Side-chain replacements in a minibinder against a hemerythrin HHE cation-binding protein

The target, a hemerythrin HHE cation-binding protein from Gammaproteobacteria, or possibly one domain of it: MTTILDFMTEKHRACDDAFAAAEEAVSLNEWQTATEQWRLFSDELKSHLEMEELVLFPRFEEATGNSNGPTNMMRMEHQQMLALSHQIESALSAEQDEEFLGLSETLMVLMQQHNMKEEQVLYPMADQSIPQAGETIEAMNKI

The starting minibinder, 63 residues long: QEDAEEKIELQLNFMSFAEEFFEEQERREEEEHGRGGGRERRRRYKYVLLAISLMALDFALLL

Co-folded model of the target and the binder:
């Protein structure tokens, strides 16, 4: 039986892989590849954040009776990640490798810290709090 | 500066919630299965919570 932790961790790795590929492409000045990989990253990130904010976080808040805890931190970090992603998109469109790589380093650190909190703490709590993880995973897949 | 202060507050709320959550799970496991079941879990989360605290300090200094 797939857990929320297993399902969402796989989504994090997919984001990480596309992000790393985009960074590598920029460092090699392969702008077509960078644009393709960035689009994959952006699509995966958007899907992941929507799964959390529309399904997982509300269900976690309901199951624990608390909406003023870890999910508020995660929502704030989601906004930081999206804002930084938009800045990176501007650098990508202008083919500005130094600006792209500087901003992408900041986003990488933010994502690593964000993912660690979710994978090590939030997702395990969700698996223990939300009954029948399969139903929640199915709902997230329909987003 | 205001974003860094808000993030630190949210991080402390995150850590407080997680600590209470796992303490409650330990109590529940002790009532059902006897002592010992929750100690390993609490040990692992102690190190994670410390890492999160250090990251919050680094992130605030970055801003």
């Amino acid at each position: 039986m797939t857990t929320i932790l297993d399902f969402m961790t796989e989504k994090h790795r997919a984001c990480d892989d596309a992000f790393a590929a985009a960074e590598e492409a920029v460092s090699l000045n392969e702008w077509q590849t960078a644009t393709e990989q960035w689009r994959l990253f952006s699509d995966e990130l958007k899907s992941h954040l929507e799964m959390e904010e529309l399904v997982l976080f509300p269900r976690f808040e309901e199951a624990t009776g608390n909406s003023n805890g870890p999910t508020n931190m995660m929502r704030m970090e989601h906004q930081q990640m999206l804002a930084l992603s938009h800045q990176i998109e501007s650098a990508l469109s202008a083919e500005q490798d130094e600006e792209f790589l500087g901003l992408s380093e900041t986003l990488m650190v933010l994502m690593q810290q964000h993912n660690m909190k979710e994978e090590q703490v939030l997702y395990p709590m969700a698996d223990q709090s939300i009954p029948q993880a399969g139903e929640t995973i199915e709902a997230m897949n329909k987003i | 500066q205001e974003d860094a202060e808000e993030k630190i507050e949210l991080q402390l709320n995150f850590m407080s919630f997680a600590e209470e959550f796992f303490e409650e799970q330990e109590r529940r496991e002790e009532e059902e299965h006897g002592r010992g079941g929750g100690r390993e879990r609490r040990r692992r989360y102690k190190y994670v919570l410390l890492a999160i605290s250090l990251m919050a300090l680094d992130f605030a200094l970055l801003l």

The site was a largely helical surface where the target's nonpolar Pro70, Met73, Met74, Met76, Val121 and Met125 lay alongside charged Glu77 and Lys117 and several glutamines. The starting binder met it with Lys7, Leu10, Gln11, Phe14, Phe17, Phe21 and Phe22 from its first helix, and with Val48, Ile52 and Met55 from its second.

All structures and binding effects described here were predicted by computation, and none was measured. Each design was made from, and compared with, the best one so far, called the current lead. Initially this was the starting binder.

1. The replacement F14I, in the first helix, was predicted to be strongly deleterious. The binder's Phe14 had rested against target Pro70, Met73, Met74, Lys117 and Val121, and with isoleucine no reliable binding arrangement emerged. A smaller, β-branched side chain probably could not span the same surface.

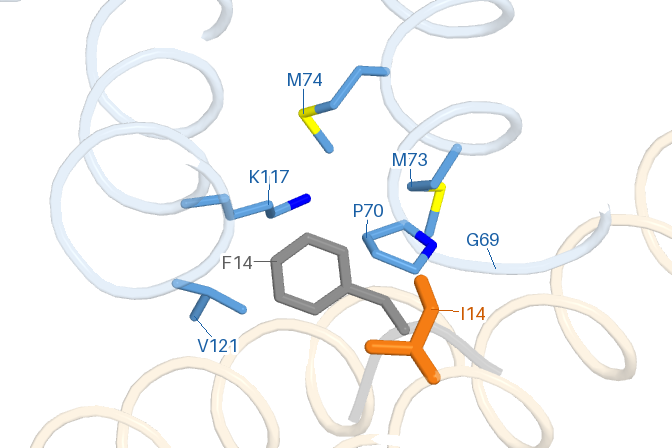
F14I beside target Pro70, Met73, Met74, Lys117 and Val121, with the old side chain gray, the new one orange and target residues blue. Only one of the repeated predictions is pictured each time, with dashes for its possible hydrogen bonds; the text goes by what most predictions agree on, which may be fewer bonds.

2. In the second helix, M55Q was predicted to be neutral, and the current lead was kept. The methionine had packed against target Gln113 and Met116, whereas glutamine retained only Gln113. The nonpolar contact with Met116 therefore seemed to contribute little.

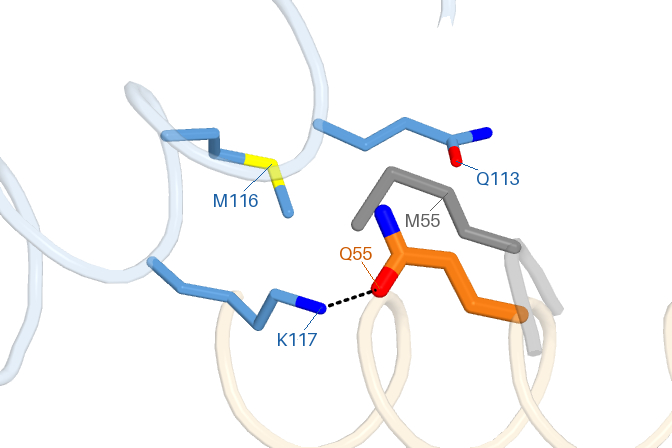
M55Q with target Gln113, Met116 and Lys117.

3. With F14L, predicted affinity was far lower. The complex could not be modelled with confidence, so leucine's contacts were unknown. Leucine is hydrophobic and suits helices well, which suggested that the target's methionine-rich patch needed the size and flat face of an aromatic ring at binder position 14.

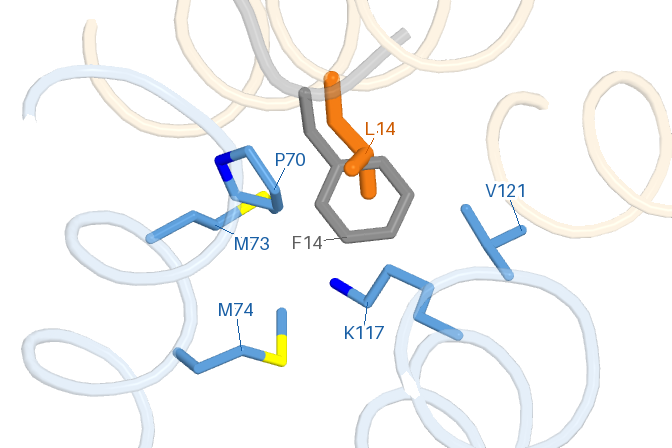
F14L among target Pro70, Met73, Met74, Lys117 and Val121.

4. The design combining K7I and Q11I in the first helix was inferior by the score. Binder Lys7 had packed against target Met73, Met76 and Glu77 and hydrogen-bonded to Gln80, while binder Gln11 had touched target Met73 and hydrogen-bonded to Lys117. The binder shifted, leaving Ile7 against target Met76 and Ile11 against target Met73. Lost reach and hydrogen bonding may explain the decline, although neither replacement was tested alone.

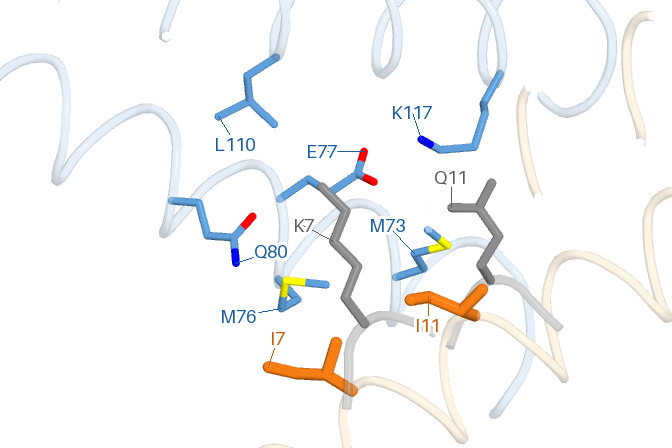
K7I and Q11I near target Met73, Met76, Glu77, Gln80 and Lys117.

5. Together, A18F and F22L were strongly disfavored by the calculation. In the first helix, Ala18 had only grazed target Val121 and Met125, and Phe22 had lain against that same methionine. No dependable model of the new complex was obtained. A ring at position 18 may have crowded the interface, but its effect could not be separated from the loss of the ring at 22.

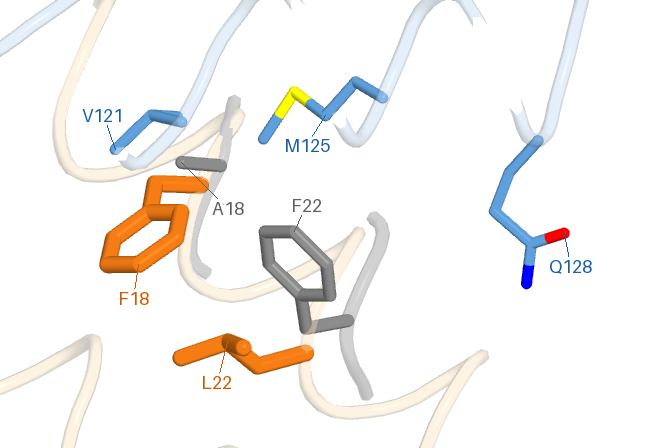
A18F and F22L with target Val121, Met125 and Gln128.

6. Pairing M55Q with F59Q left predicted affinity about the same. Binder Gln55 merely brushed target Gln113 and Lys117, and position 59, a turn farther along the second helix, had no persistent contact before or after. The hydrogen bond from binder Gln11 to target Lys117 also disappeared, apparently at little net cost. Neither replacement was retained.

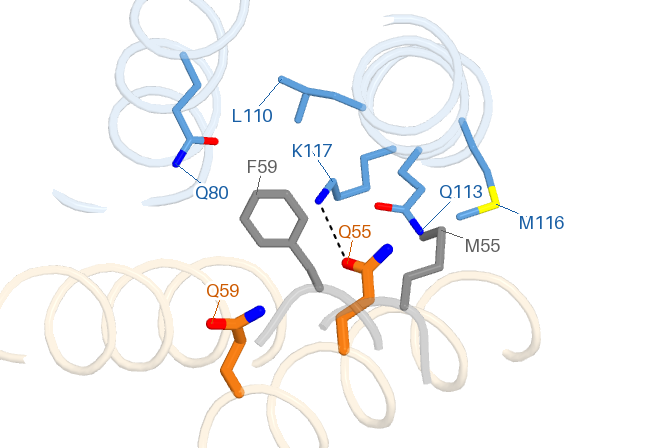
M55Q and F59Q near target Gln80, Gln113, Met116 and Lys117.

7. The replacements Q11A and A51T were jointly predicted to be neutral and were not adopted. Binder Ala11 lacked the hydrogen bond to target Lys117 and scarcely reached Met73, while Thr51 in the second helix met target Met116 more fully than alanine had. The binder moved, gaining contacts with target Val121 and Pro124 but losing others with Thr64, Asn66 and Met73. These changes may have offset one another.

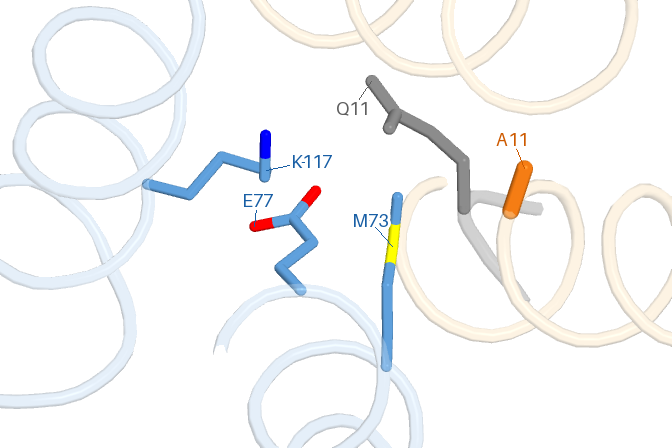
Q11A beside target Met73, Glu77 and Lys117.

8. A design carrying Q11F and F14K was computed to be highly unfavorable. It could not be placed reliably on the target. Exchanging the binder's Phe14 ring for a charge among nonpolar target residues was a likely cause, consistent with designs 1 and 3, though the bulky replacement of its hydrogen-bonding Gln11 may have contributed.

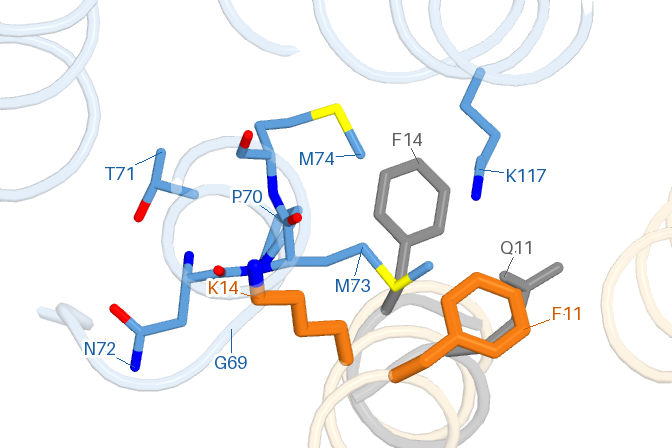
Q11F and F14K superimposed on the earlier design's pose, near target Pro70, Met73, Met74 and Lys117.

9. The calculation neither favored nor disfavored F17A with V48W, so the current lead stood. Binder Phe17 had reached target Phe60, Thr64, Asn66, Pro70 and Met125, of which alanine kept only Pro70. In the second helix, tryptophan gave up valine's contact with target Gln120 and found no lasting partner. The binder shifted, bringing its Phe21 against target Pro124. Despite extensive contacts, the ring at position 17 appeared dispensable.

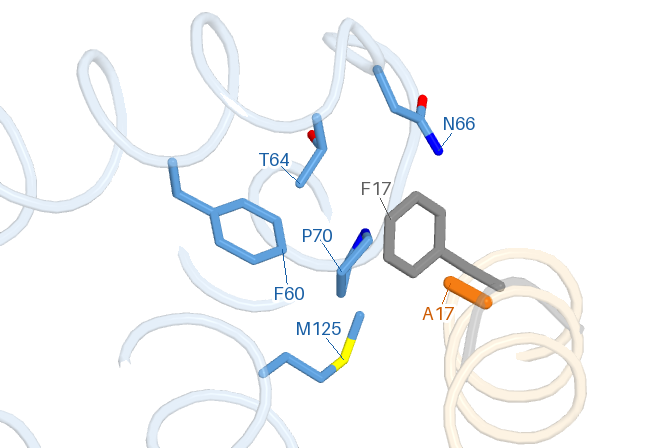
F17A with target Phe60, Thr64, Asn66, Pro70 and Met125.

10. The replacement N13V, in the first helix, was predicted to be beneficial. Asparagine had only skimmed Asn68 in a target loop, whereas valine packed against neighboring Gly69. A compact nonpolar group plausibly suited the backbone that glycine leaves exposed. The binder also resettled, its Ala18 meeting target Val121 and its Phe21 meeting target Pro124, so part of the gain may have been indirect. This design became the current lead.

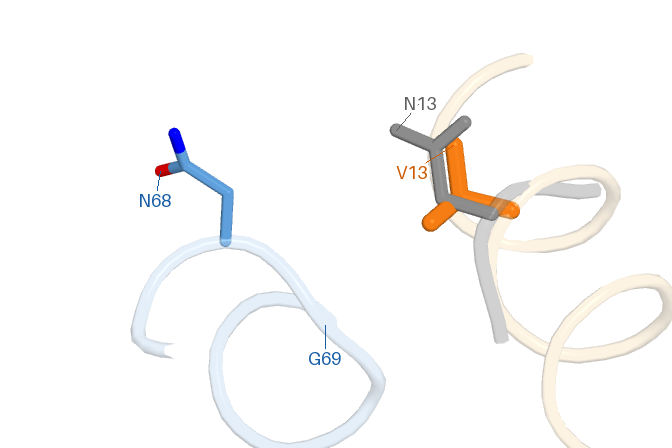
N13V beside target Asn68 and Gly69.

11. With K7R and A51L, predicted affinity was lower. Binder Arg7 kept the hydrogen bond to target Gln80 and formed a salt bridge with Glu77, but also approached the positively charged Lys117. Binder Leu51 packed against target Met116, which alanine had hardly reached. Repulsion may have outweighed the new contacts, although either replacement could have been responsible.

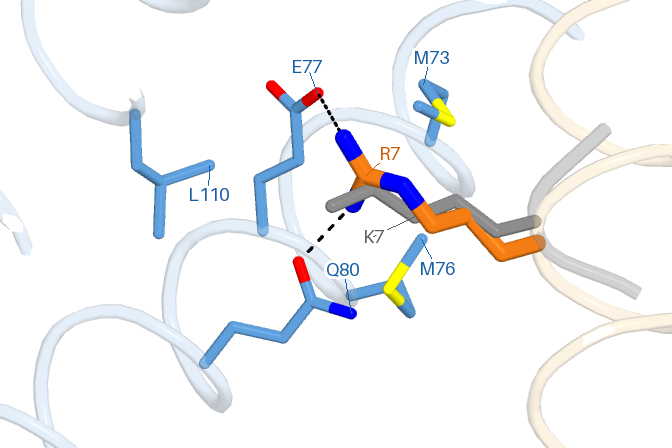
K7R near target Met73, Met76, Glu77 and Gln80.

12. The design combining Q11Y and F21R was far inferior by the score. Binder Gln11 had hydrogen-bonded to target Lys117, and binder Phe21 had covered target Pro124, Met125 and Gln128. The new sequence gave no trustworthy bound structure. Crowding by tyrosine and a charge against the proline and methionine were both plausible causes.

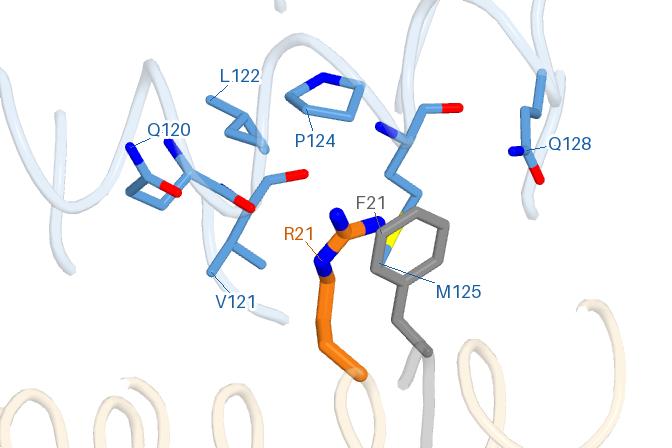
F21R superimposed on the earlier design's pose, near target Val121, Pro124, Met125 and Gln128.

13. On its own, Q11A was computed to be unfavorable. Alanine still touched target Met73 but lost both packing and hydrogen bonding with Lys117, and binder Lys7 lost its contact with target Met73 and its hydrogen bond to Gln80. Glutamine thus seemed to help seat this end of the helix. The neutral result in design 7 might have reflected the accompanying A51T or the absence of Val13 from that binder.

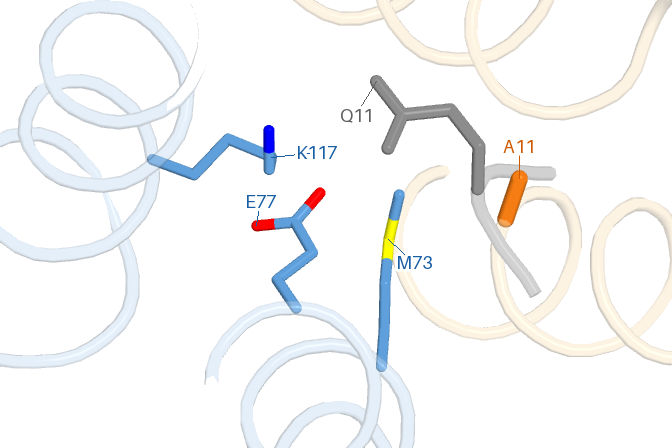
Q11A with target Met73, Glu77 and Lys117.

14. In the second helix, M55E was strongly favored by the calculation. Glutamate preserved methionine's packing against target Gln113 and turned its contact with Lys117 into a salt bridge, despite lying near the target's negatively charged Glu77. Because the similarly shaped glutamine had been neutral in design 2, the gain most likely came from the charge. Glu55 joined Val13 in the current lead.

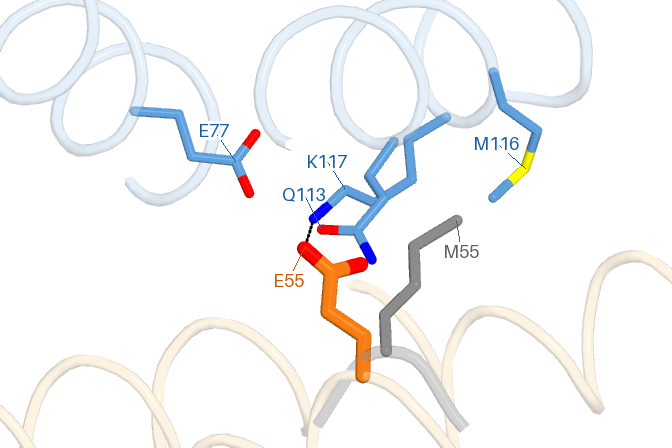
M55E among target Glu77, Gln113, Met116 and Lys117.

15. A design carrying F17A and Q25M was superior by the score. Binder Ala17 kept target Pro70 but gave up Asn66 and Gly69. Farther along the first helix, Met25 made only glancing contact with target Gln128, to which glutamine had hydrogen-bonded, and binder Lys7 lost its bond to target Gln80. These losses did not explain the improvement, and neither replacement could be credited alone. Both were carried into the current lead.

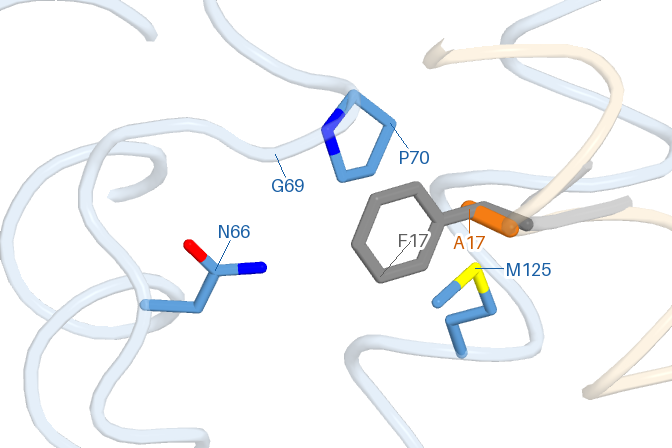
F17A beside target Asn66, Gly69, Pro70 and Met125.

16. The replacement I52M was predicted to be neutral. Both side chains packed against target Lys117 from the second helix, suggesting that either could supply a nonpolar surface for the lysine's hydrocarbon stem. Isoleucine was kept.

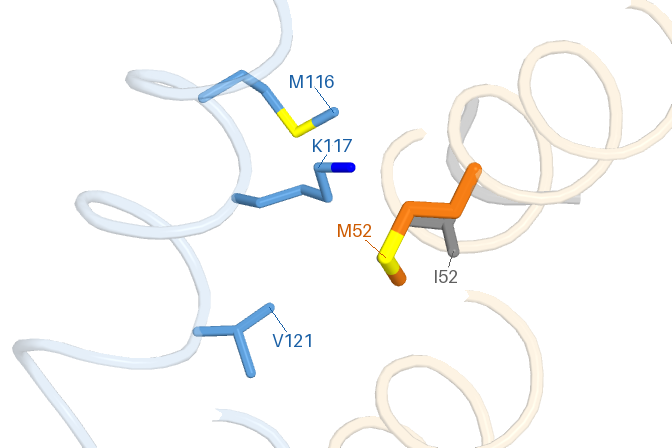
I52M with target Met116, Lys117 and Val121.

17. Together, A17I and E55W were predicted to be severely deleterious. The bound arrangement became too uncertain to assign contacts. Tryptophan could not reproduce the salt bridge from binder Glu55 to target Lys117, but earlier designs had been modelled without that bridge. Its bulk, or a poor fit of branched isoleucine against target Pro70, probably added to the damage.

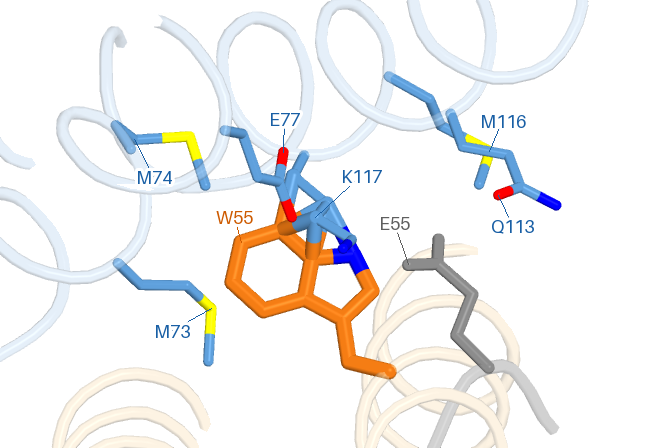
E55W near target Met73, Glu77, Gln113, Met116 and Lys117.

18. With F22Y, predicted affinity was essentially unchanged. Binder Phe22 had packed against target Val121 in the current lead, whereas tyrosine hydrogen-bonded to the backbone of target Gln120. One interaction apparently compensated for the other, and the replacement was not adopted.

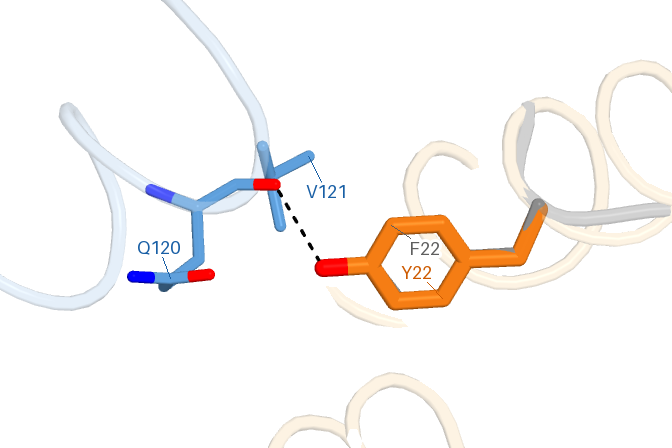
F22Y beside target Gln120 and Val121.

The best design overall was design 15, which carried N13V, F17A, Q25M and M55E. Its interface was modelled with confidence, and its predicted affinity was far higher than that of the starting binder.

The final sequence: QEDAEEKIELQLVFMSAAEEFFEEMERREEEEHGRGGGRERRRRYKYVLLAISLEALDFALLL

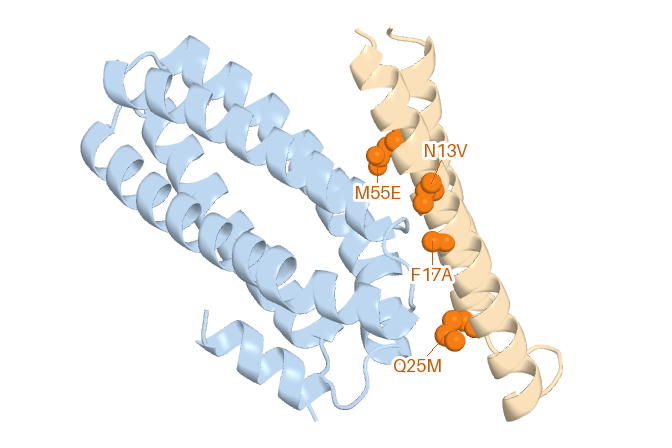
The final complex, with the target pale blue, the binder pale orange and side chains that differ from the start shown as orange spheres.

Against this target, the predictions favored a largely nonpolar first helix built around Phe14, whose ring lay on target Pro70, Met73, Met74, Lys117 and Val121. On either side, binder Leu10, which was never varied, covered target Asn72, Met73 and Met76, and binder Phe21 covered target Pro124, Met125 and Gln128. Compact side chains filled out this face: valine at 13 against the target's Gly69 loop, and alanines at 17 and 18, the former favored only in combination with methionine at 25.

The preferred polar contacts centered on target Lys117, which took a salt bridge from glutamate at binder position 55 and a hydrogen bond with glutamine at 11. Binder position 52 accepted isoleucine or methionine against that lysine, and position 22 accepted phenylalanine or tyrosine.

The calculations argued most clearly against aliphatic replacements for the binder's Phe14, and also against shortening its Gln11 alone. On the less direct evidence of paired replacements, they disfavored aromatic bulk at binder positions 11, 18 and 55, isoleucine at 7, 11 and 17, arginine at 7, and positive charge at 14 or 21.